Our starting design is a 90-residue helical minibinder, modelled with its first and fourth helices against a largely helical patch of a DNA packaging protein.

Target sequence: MKQHMRIDNDVDNDLITSYQESAINYVVNAVGGCSDDDFYKENKEFNLAVRMLTDQYYRERTASTMNKATEVAYGVQSIILQLKPAYRNWRQEKNANISDRES

Starting design: SKLEIVEHAREMAEKIPDPEAREEVLRVVDRAEEVVRRYAASGGGSSEEIRRAAREVIAEVERLIRKYAGDVYAQPPLHVLRNVAKSLLN

Structure prediction before any mutation:
């Protein structure tokens, strides 16, 4: 049988999944393209930004008395700034390869 | 419980600095809460009417996710609401 004190952990797990999805959506929107682009697969900087923002969402969920205005962590913004030109170059290389194939 | 998850979404939505986003998201929180309360009142079953209402919530949530894609404060409550509403379709 589950302990009553552990019921809150089940809610937290559901919320963490939602925070992660939100973080993915935010970072991809800022960087470019779609989350299923190969650029994002096994991308260590992307994964770090998503984890950092997810952690920020989780920490701030419990801070009822803290300042309501929060900023995206500087580390996340710094990674986004690095990822934007890398994504543009990846997309340009992808488009060039498609054009060379003439398919 | 699903109602507890909706209340967390409300708490997050109240922190959205942009008043237009805050108002629109809180409105969808209200709609989601209504559907969840009907789900709970039915003993945890999703009738066809509950599933239809959940799909309407999902559609509006997805519209707002796109509209406020650059609003870091609006995204978490919206994704929470989408997942709660999707859970009513099972």
């Amino acid at each position: 049988m589950k302990q009553h004190m552990r019921i809150d952990n089940d809610v937290d797990n559901d919320l963490i999944t939602s925070y992660q999805e939100s973080a993915i959506n935010y970072v991809v929107n800022a960087v470019g393209g779609c989350s299923d682009d190969d650029f994002y697969k096994e991308n260590k900087e992307f994964n770090l930004a998503v984890r950092m923002l997810t952690d920020q969402y989780y920490r701030e969920r419990t801070a009822s008395t803290m300042n309501k205005a929060t900023e995206v962590a500087y580390g996340v913004q710094s990674i986004i700034l690095q990822l934007k030109p890398a994504y543009r170059n990846w997309r340009q290389e992808k488009n060039a390869n498609i054009s060379d194939r003439e398919s | 419980s699903k109602l507890e998850i909706v209340e967390h979404a409300r708490e997050m939505a109240e922190k959205i600095p942009d008043p237009e986003a805050r108002e629109e998201v809180l409105r969808v929180v209200d709609r989601a809460e209504e559907v969840v309360r009907r789900y709970a009142a039915s003993g945890g079953g999703s009738s066809e009417e509950i599933r239809r209402a959940a799909r309407e919530v999902i559609a509006e949530v997805e519209r707002l996710i796109r509209k406020y894609a650059g609003d870091v404060y609006a995204q978490p409550p919206l994704h929470v609401l989408r997942n709660v509403a999707k859970s009513l379709l099972n």

On helix 1, the binder's Ile5, His8 and Met12 rest against the target's Val11, Leu15 and Tyr19, respectively. On helix 4, its Val72 and Pro76 sit among the target's tyrosines, while Gln75, Arg82 and Asn83 make polar contacts. Every structure and change in binding here comes from computation, with nothing measured at the bench.

We begin with the binder mutations M12I and I65Q. Versus the starting design, the pair is predicted to bind far worse. Met12 lay against the target's Tyr19, while Ile65, on helix 3, only grazed its Asn25. The variant has no reliable placement, so we can only guess that branched isoleucine lacks methionine's reach, or that glutamine unsettles the binder's own packing.

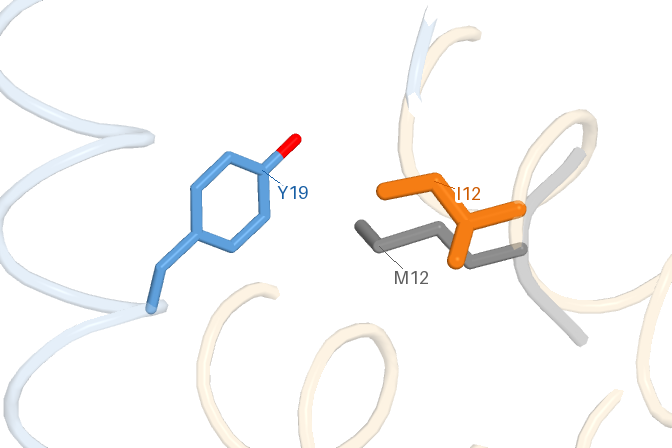
M12I beside the target's Tyr19, with the old side chain gray, the new one orange and target residues blue. Dashes in these pictures mark polar contacts in a single prediction; the text follows the consensus of the predictions, so the two can differ.

For the P17E and G70N variant, we'd expect stronger binding than the starting design's. Both are loop positions that offered little contact. Now Glu17 rests on the target's Thr70, and Asn70 hydrogen-bonds to its Asn29, one amide suiting another. The binder's Tyr73 also gains hydrogen bonds to the target's Gln56 and Glu60. We keep both mutations, and this becomes the current lead.

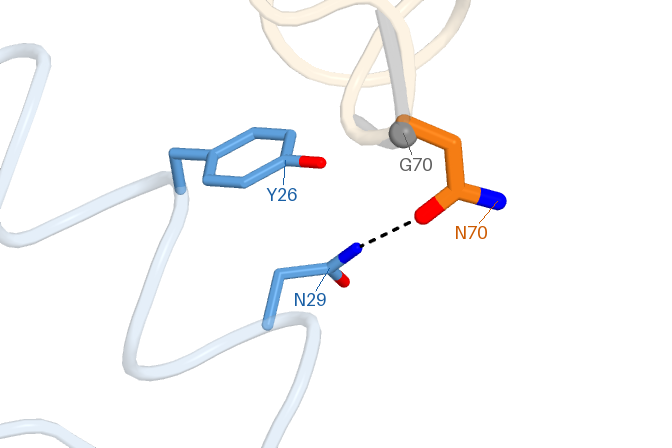
G70N with the target's Tyr26 and Asn29.

Next come E11Q and P76W, which one would expect to bind much more weakly than the current lead. Glu11, on helix 1, only brushed the target's Arg61, but Pro76 nestled against its Tyr19, Ser22 and Tyr57. No dependable pose emerges. Tryptophan may be too large for that space, though the lost charge could also matter.

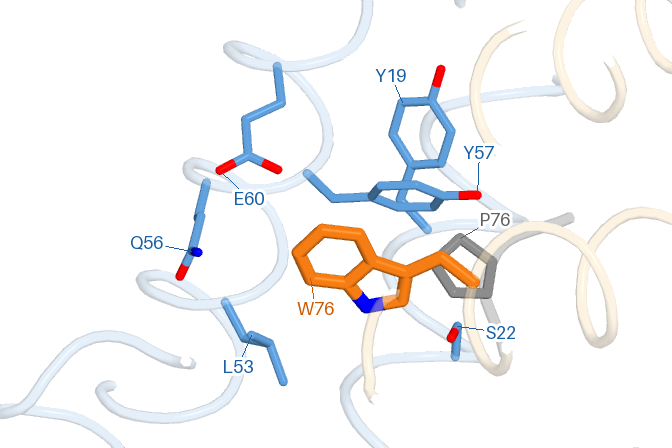
P76W amid the target's Tyr19, Ser22, Tyr57 and Glu60.

With E4A and N70F, the modelled interaction is undermined. Glu4 skimmed the target's Ile7 and Val11, and alanine makes no lasting contact. Phe70 lies against the target's Asn29 and Ala30 but cannot supply asparagine's hydrogen bond, perhaps a poor trade.

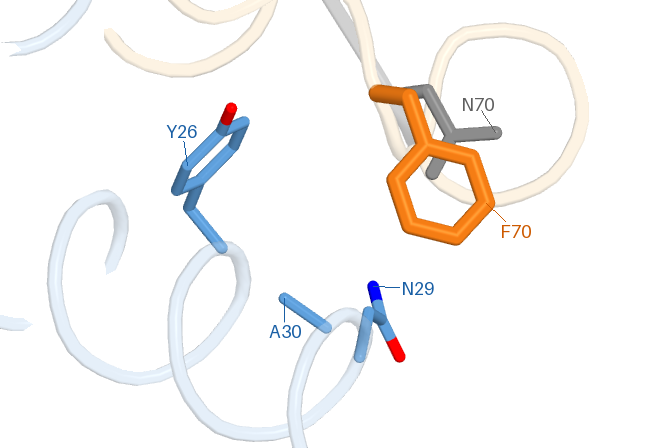
N70F near the target's Tyr26, Asn29 and Ala30.

Following P76F and R82L, predicted affinity falls sharply from the current lead's. The variant finds no convincing position on the target. Again a large ring replaces the compact proline beside the target's Tyr19 and Tyr57, and leucine removes a positive charge that was lightly touching its Glu21. Either could contribute.

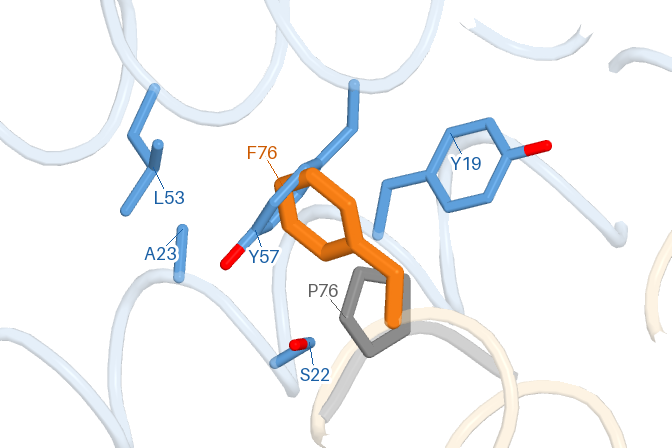
P76F, laid onto the earlier design's pose, with the target's Tyr19, Ser22 and Tyr57.

Now take I65F and Y73I. Against the current lead, this pair binds far worse in the prediction. Ile65 was peripheral, but Tyr73 hydrogen-bonded to the target's Gln56 and Glu60 and leaned on its Tyr57 and Thr70. Isoleucine has neither ring nor hydroxyl, a plausible cause, although we have no trustworthy pose to check.

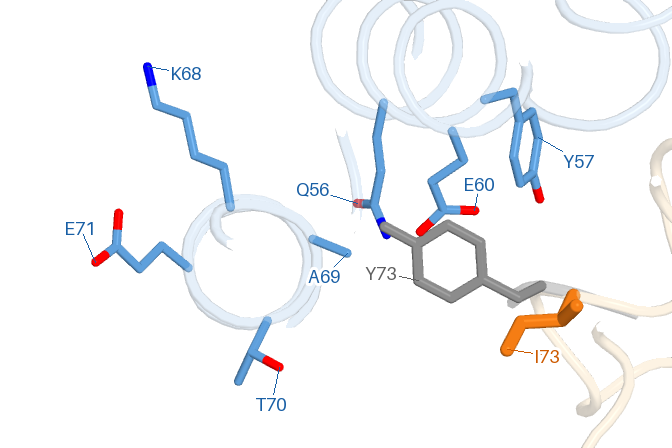
Y73I with the target's Gln56, Tyr57, Glu60 and Thr70.

For A69G with P76K, we'd expect weaker binding than the current lead's. Glycine gives up the loop methyl group that sat on the target's Asn29. Lys76 keeps contact with the target's Tyr19 and Tyr57 and hydrogen-bonds to the latter's backbone. But the binder's Lys15 and Tyr73 lose their bonds to the target's Glu60 and Gln56, respectively, so fitting the lysine may come at their expense.

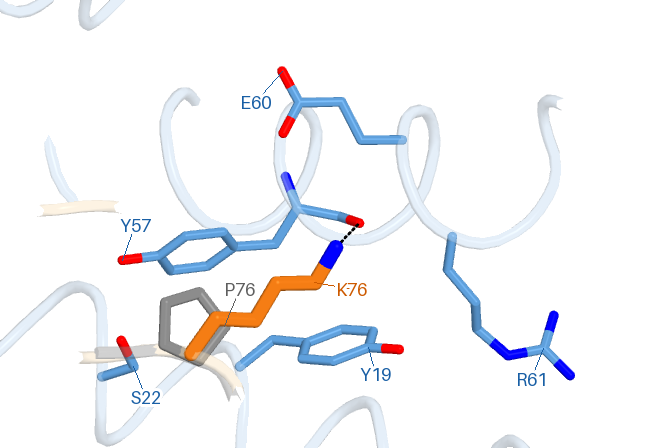
P76K among the target's Tyr19, Ser22, Tyr57 and Glu60.

The following round pairs E11Q with P76L, and one would expect a much looser hold than the current lead's. Gln11 loses the faint contact with the target's Arg61, while Leu76 still meets its Tyr19 and Tyr57. However, the binder's Lys15 lets go of the target's Glu60 backbone, and its His79 leaves the target's Ser18. Being hydrophobic may not be enough at position 76.

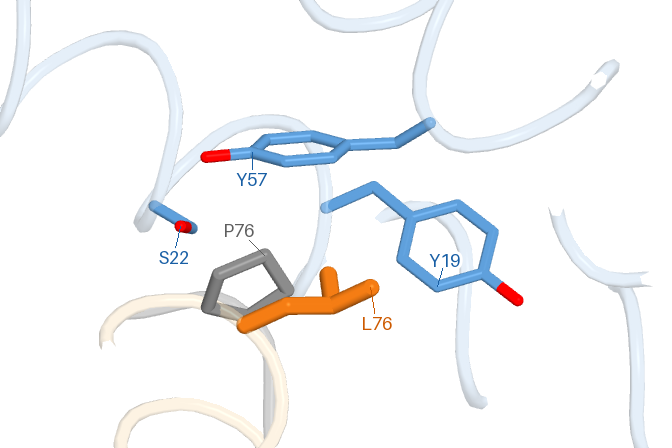
P76L against the target's Tyr19, Ser22 and Tyr57.

With A69N and N83H, the computed interaction is badly undermined. Ala69 rested on the target's Asn29, and Asn83 hydrogen-bonded to its Ser18 and Glu21. Both replacements are larger, and histidine may not reproduce the amide's geometry, but the pose is too uncertain to tell.

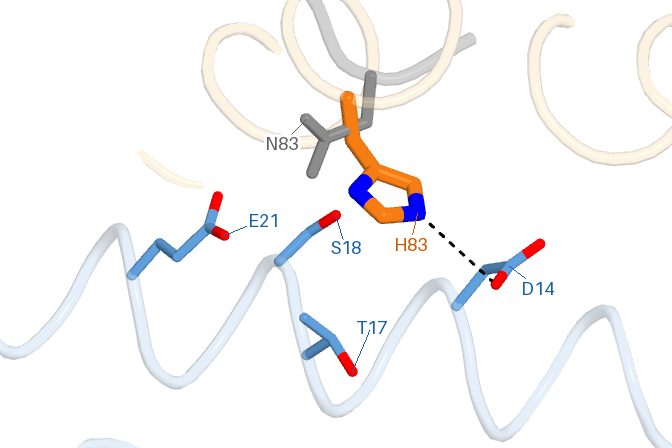
N83H near the target's Ser18 and Glu21.

After K15R and P76I, predicted affinity drops steeply relative to the current lead, and no credible complex is modelled. Arginine keeps the charge of Lys15, on helix 1, but changes the group that bonded to the target's Glu60 backbone. Isoleucine puts a branched side chain into proline's niche. Every Pro76 replacement so far has fared poorly, though always with a companion mutation.

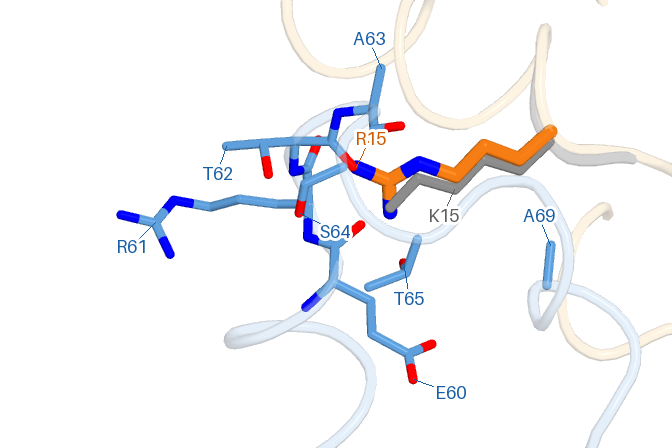
K15R, laid onto the earlier design's pose, near the target's Glu60, Arg61 and Ala63.

Then we have V72W and Q75H, predicted to bind far worse than the current lead. Trp72 keeps valine's contacts, including the target's Tyr26, Leu53 and Tyr57, and spreads onto its Gln56, Thr70 and Glu71. His75 trades the hydrogen bond to the target's Asn25 for contacts with its Ser22 and Tyr26. Meanwhile the binder's Tyr73 loses the target's Gln56 and Thr70, which suggests the added bulk displaces a useful neighbour.

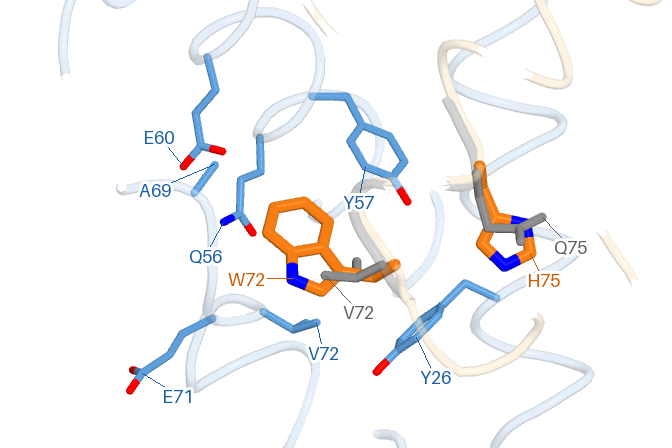
V72W and Q75H with the target's Tyr26, Gln56, Tyr57 and Val72.

For E17L with H79Y, binding should be weaker than the current lead's, according to the model. Leu17 touches the target's Ala69 instead of Thr70. Tyr79 covers the same helical stretch as histidine, the target's Ser18, Glu21, Ser22 and Asn25, and adds a hydrogen bond to Asn25. Yet the binder's Tyr73 slips off the target's Tyr57, and its Pro76 off Ser22, possibly outweighing that gain.

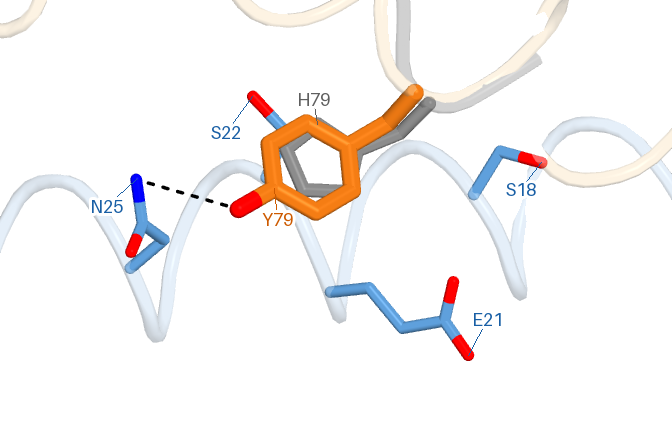
H79Y over the target's Ser18, Glu21, Ser22 and Asn25.

Moving to the binder's N-terminus, one would expect S1K and E4D to bind less tightly than the current lead. Lys1 grazes the target's Val11 just as serine did, and the shorter Asp4 loses glutamate's light touch on Ile7 and Val11. These small contact changes don't explain the decline.

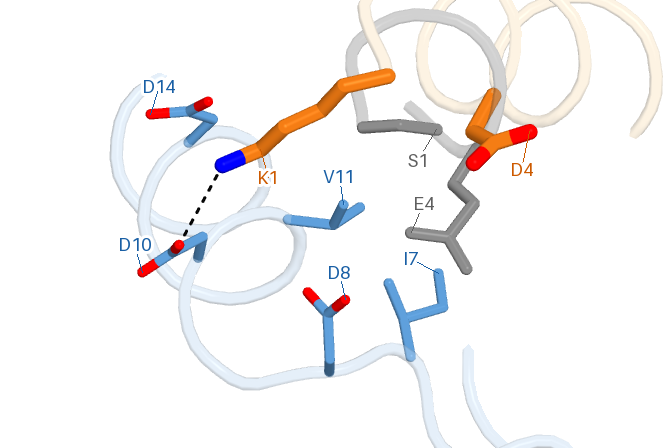
S1K and E4D near the target's Ile7, Asp8 and Val11.

With Q75T and H79Y, the predicted interaction is essentially undisturbed. The shorter Thr75 hydrogen-bonds to the target's Ser22 instead of Asn25, and Tyr79 picks up Asn25, perhaps compensating. So tyrosine can be accommodated at 79, at least in this pairing, but the current lead stays.

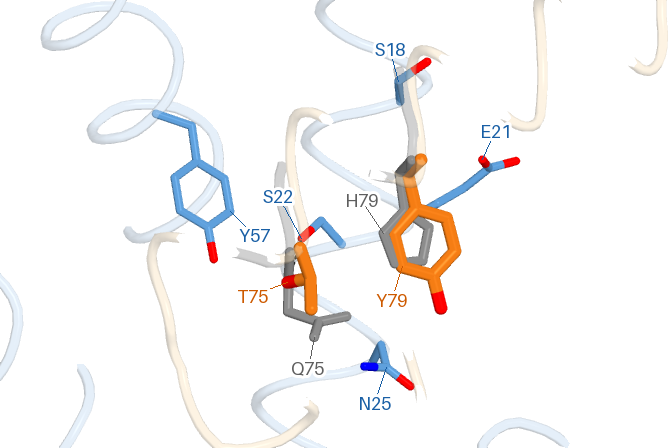
H79Y and Q75T with the target's Ser18, Glu21, Ser22 and Asn25.

Following V72E and N83S, computed affinity decreases greatly from the current lead's, with no reliable pose. Glutamate would put a charge where valine met the target's Tyr26, Leu53, Tyr57 and Val72, a largely nonpolar pocket. Serine may also be too short to bridge the target's Ser18 and Glu21 as asparagine did.

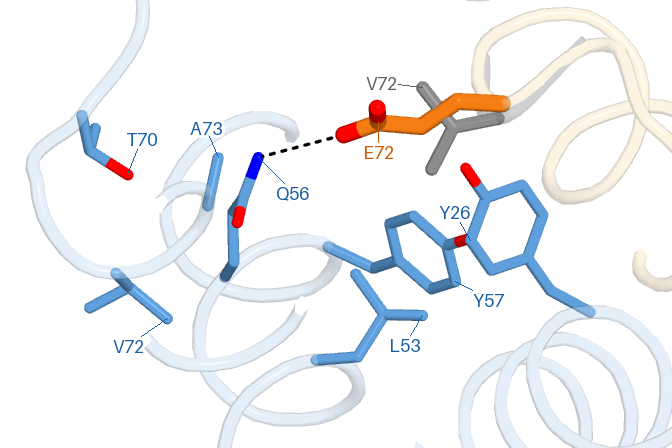
V72E among the target's Tyr26, Leu53, Tyr57 and Val72.

Now consider H8M and D71E. Versus the current lead, this variant is predicted to bind better. His8 was touching the target's Leu15; Met8 keeps that contact and reaches its Arg61. A flexible, nonpolar chain plausibly suits both leucine and arginine's aliphatic stem. Glu71, in the loop, just brushes the target's Tyr26, as aspartate did. The binder's Gln75 gains a backbone hydrogen bond with the target's Ser22, while its Val72 and Tyr73 lose packing on Leu53 and a hydrogen bond to Glu60, respectively. Both mutations are kept, with the credit unassigned.

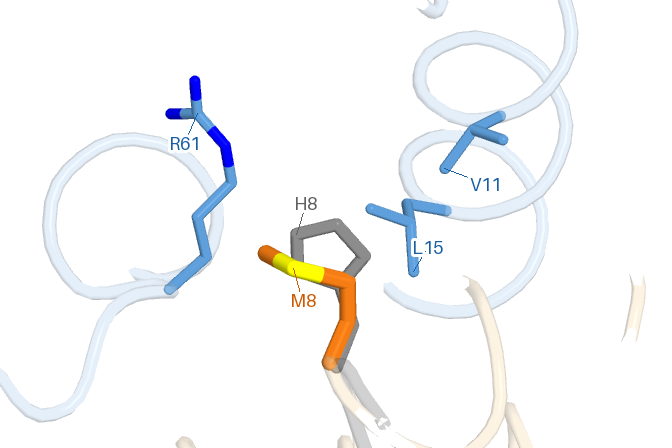
H8M with the target's Val11, Leu15 and Arg61.

That gives us the best design of the series, carrying H8M, P17E, G70N and D71E, with a confidently modelled interface and far stronger predicted binding than at the start.

Final design: SKLEIVEMAREMAEKIEDPEAREEVLRVVDRAEEVVRRYAASGGGSSEEIRRAAREVIAEVERLIRKYANEVYAQPPLHVLRNVAKSLLN

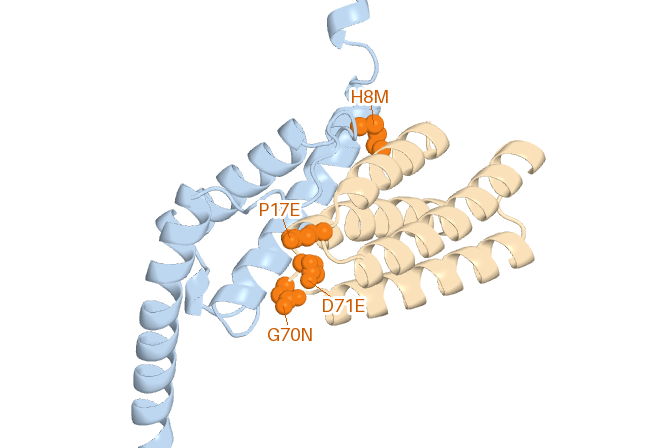
The final complex, with the target pale blue, the binder pale orange and side chains that differ from the start as orange spheres.

So what does this target want? Remembering that the mutations always came in pairs, the predictions favor nonpolar side chains at binder positions 5, 8 and 12, along the target's Val11, Leu15 and Tyr19, with Val80 joining from helix 4. They favor compact Val72 and Pro76 against the target's tyrosines, and small Ala69 on its Asn29.

Around this core, they favor well-placed polar groups: the binder's Lys15 for the target's Glu60, Tyr73 for Gln56, Gln75 for Asn25, Arg82 for Glu21, and Asn83 for Ser18 and Glu21. Position 79 takes a polar ring, histidine or, alongside Thr75, tyrosine. Glu17 and Asn70 belong to a favored pair, though their direct contacts are not evident in the final model.

The predictions argue against bulk or charge at 72, replacing Pro76, stripping the ring from 73, and resizing Asn83. Above all, they warn against winning a new contact at the expense of the ones beside it.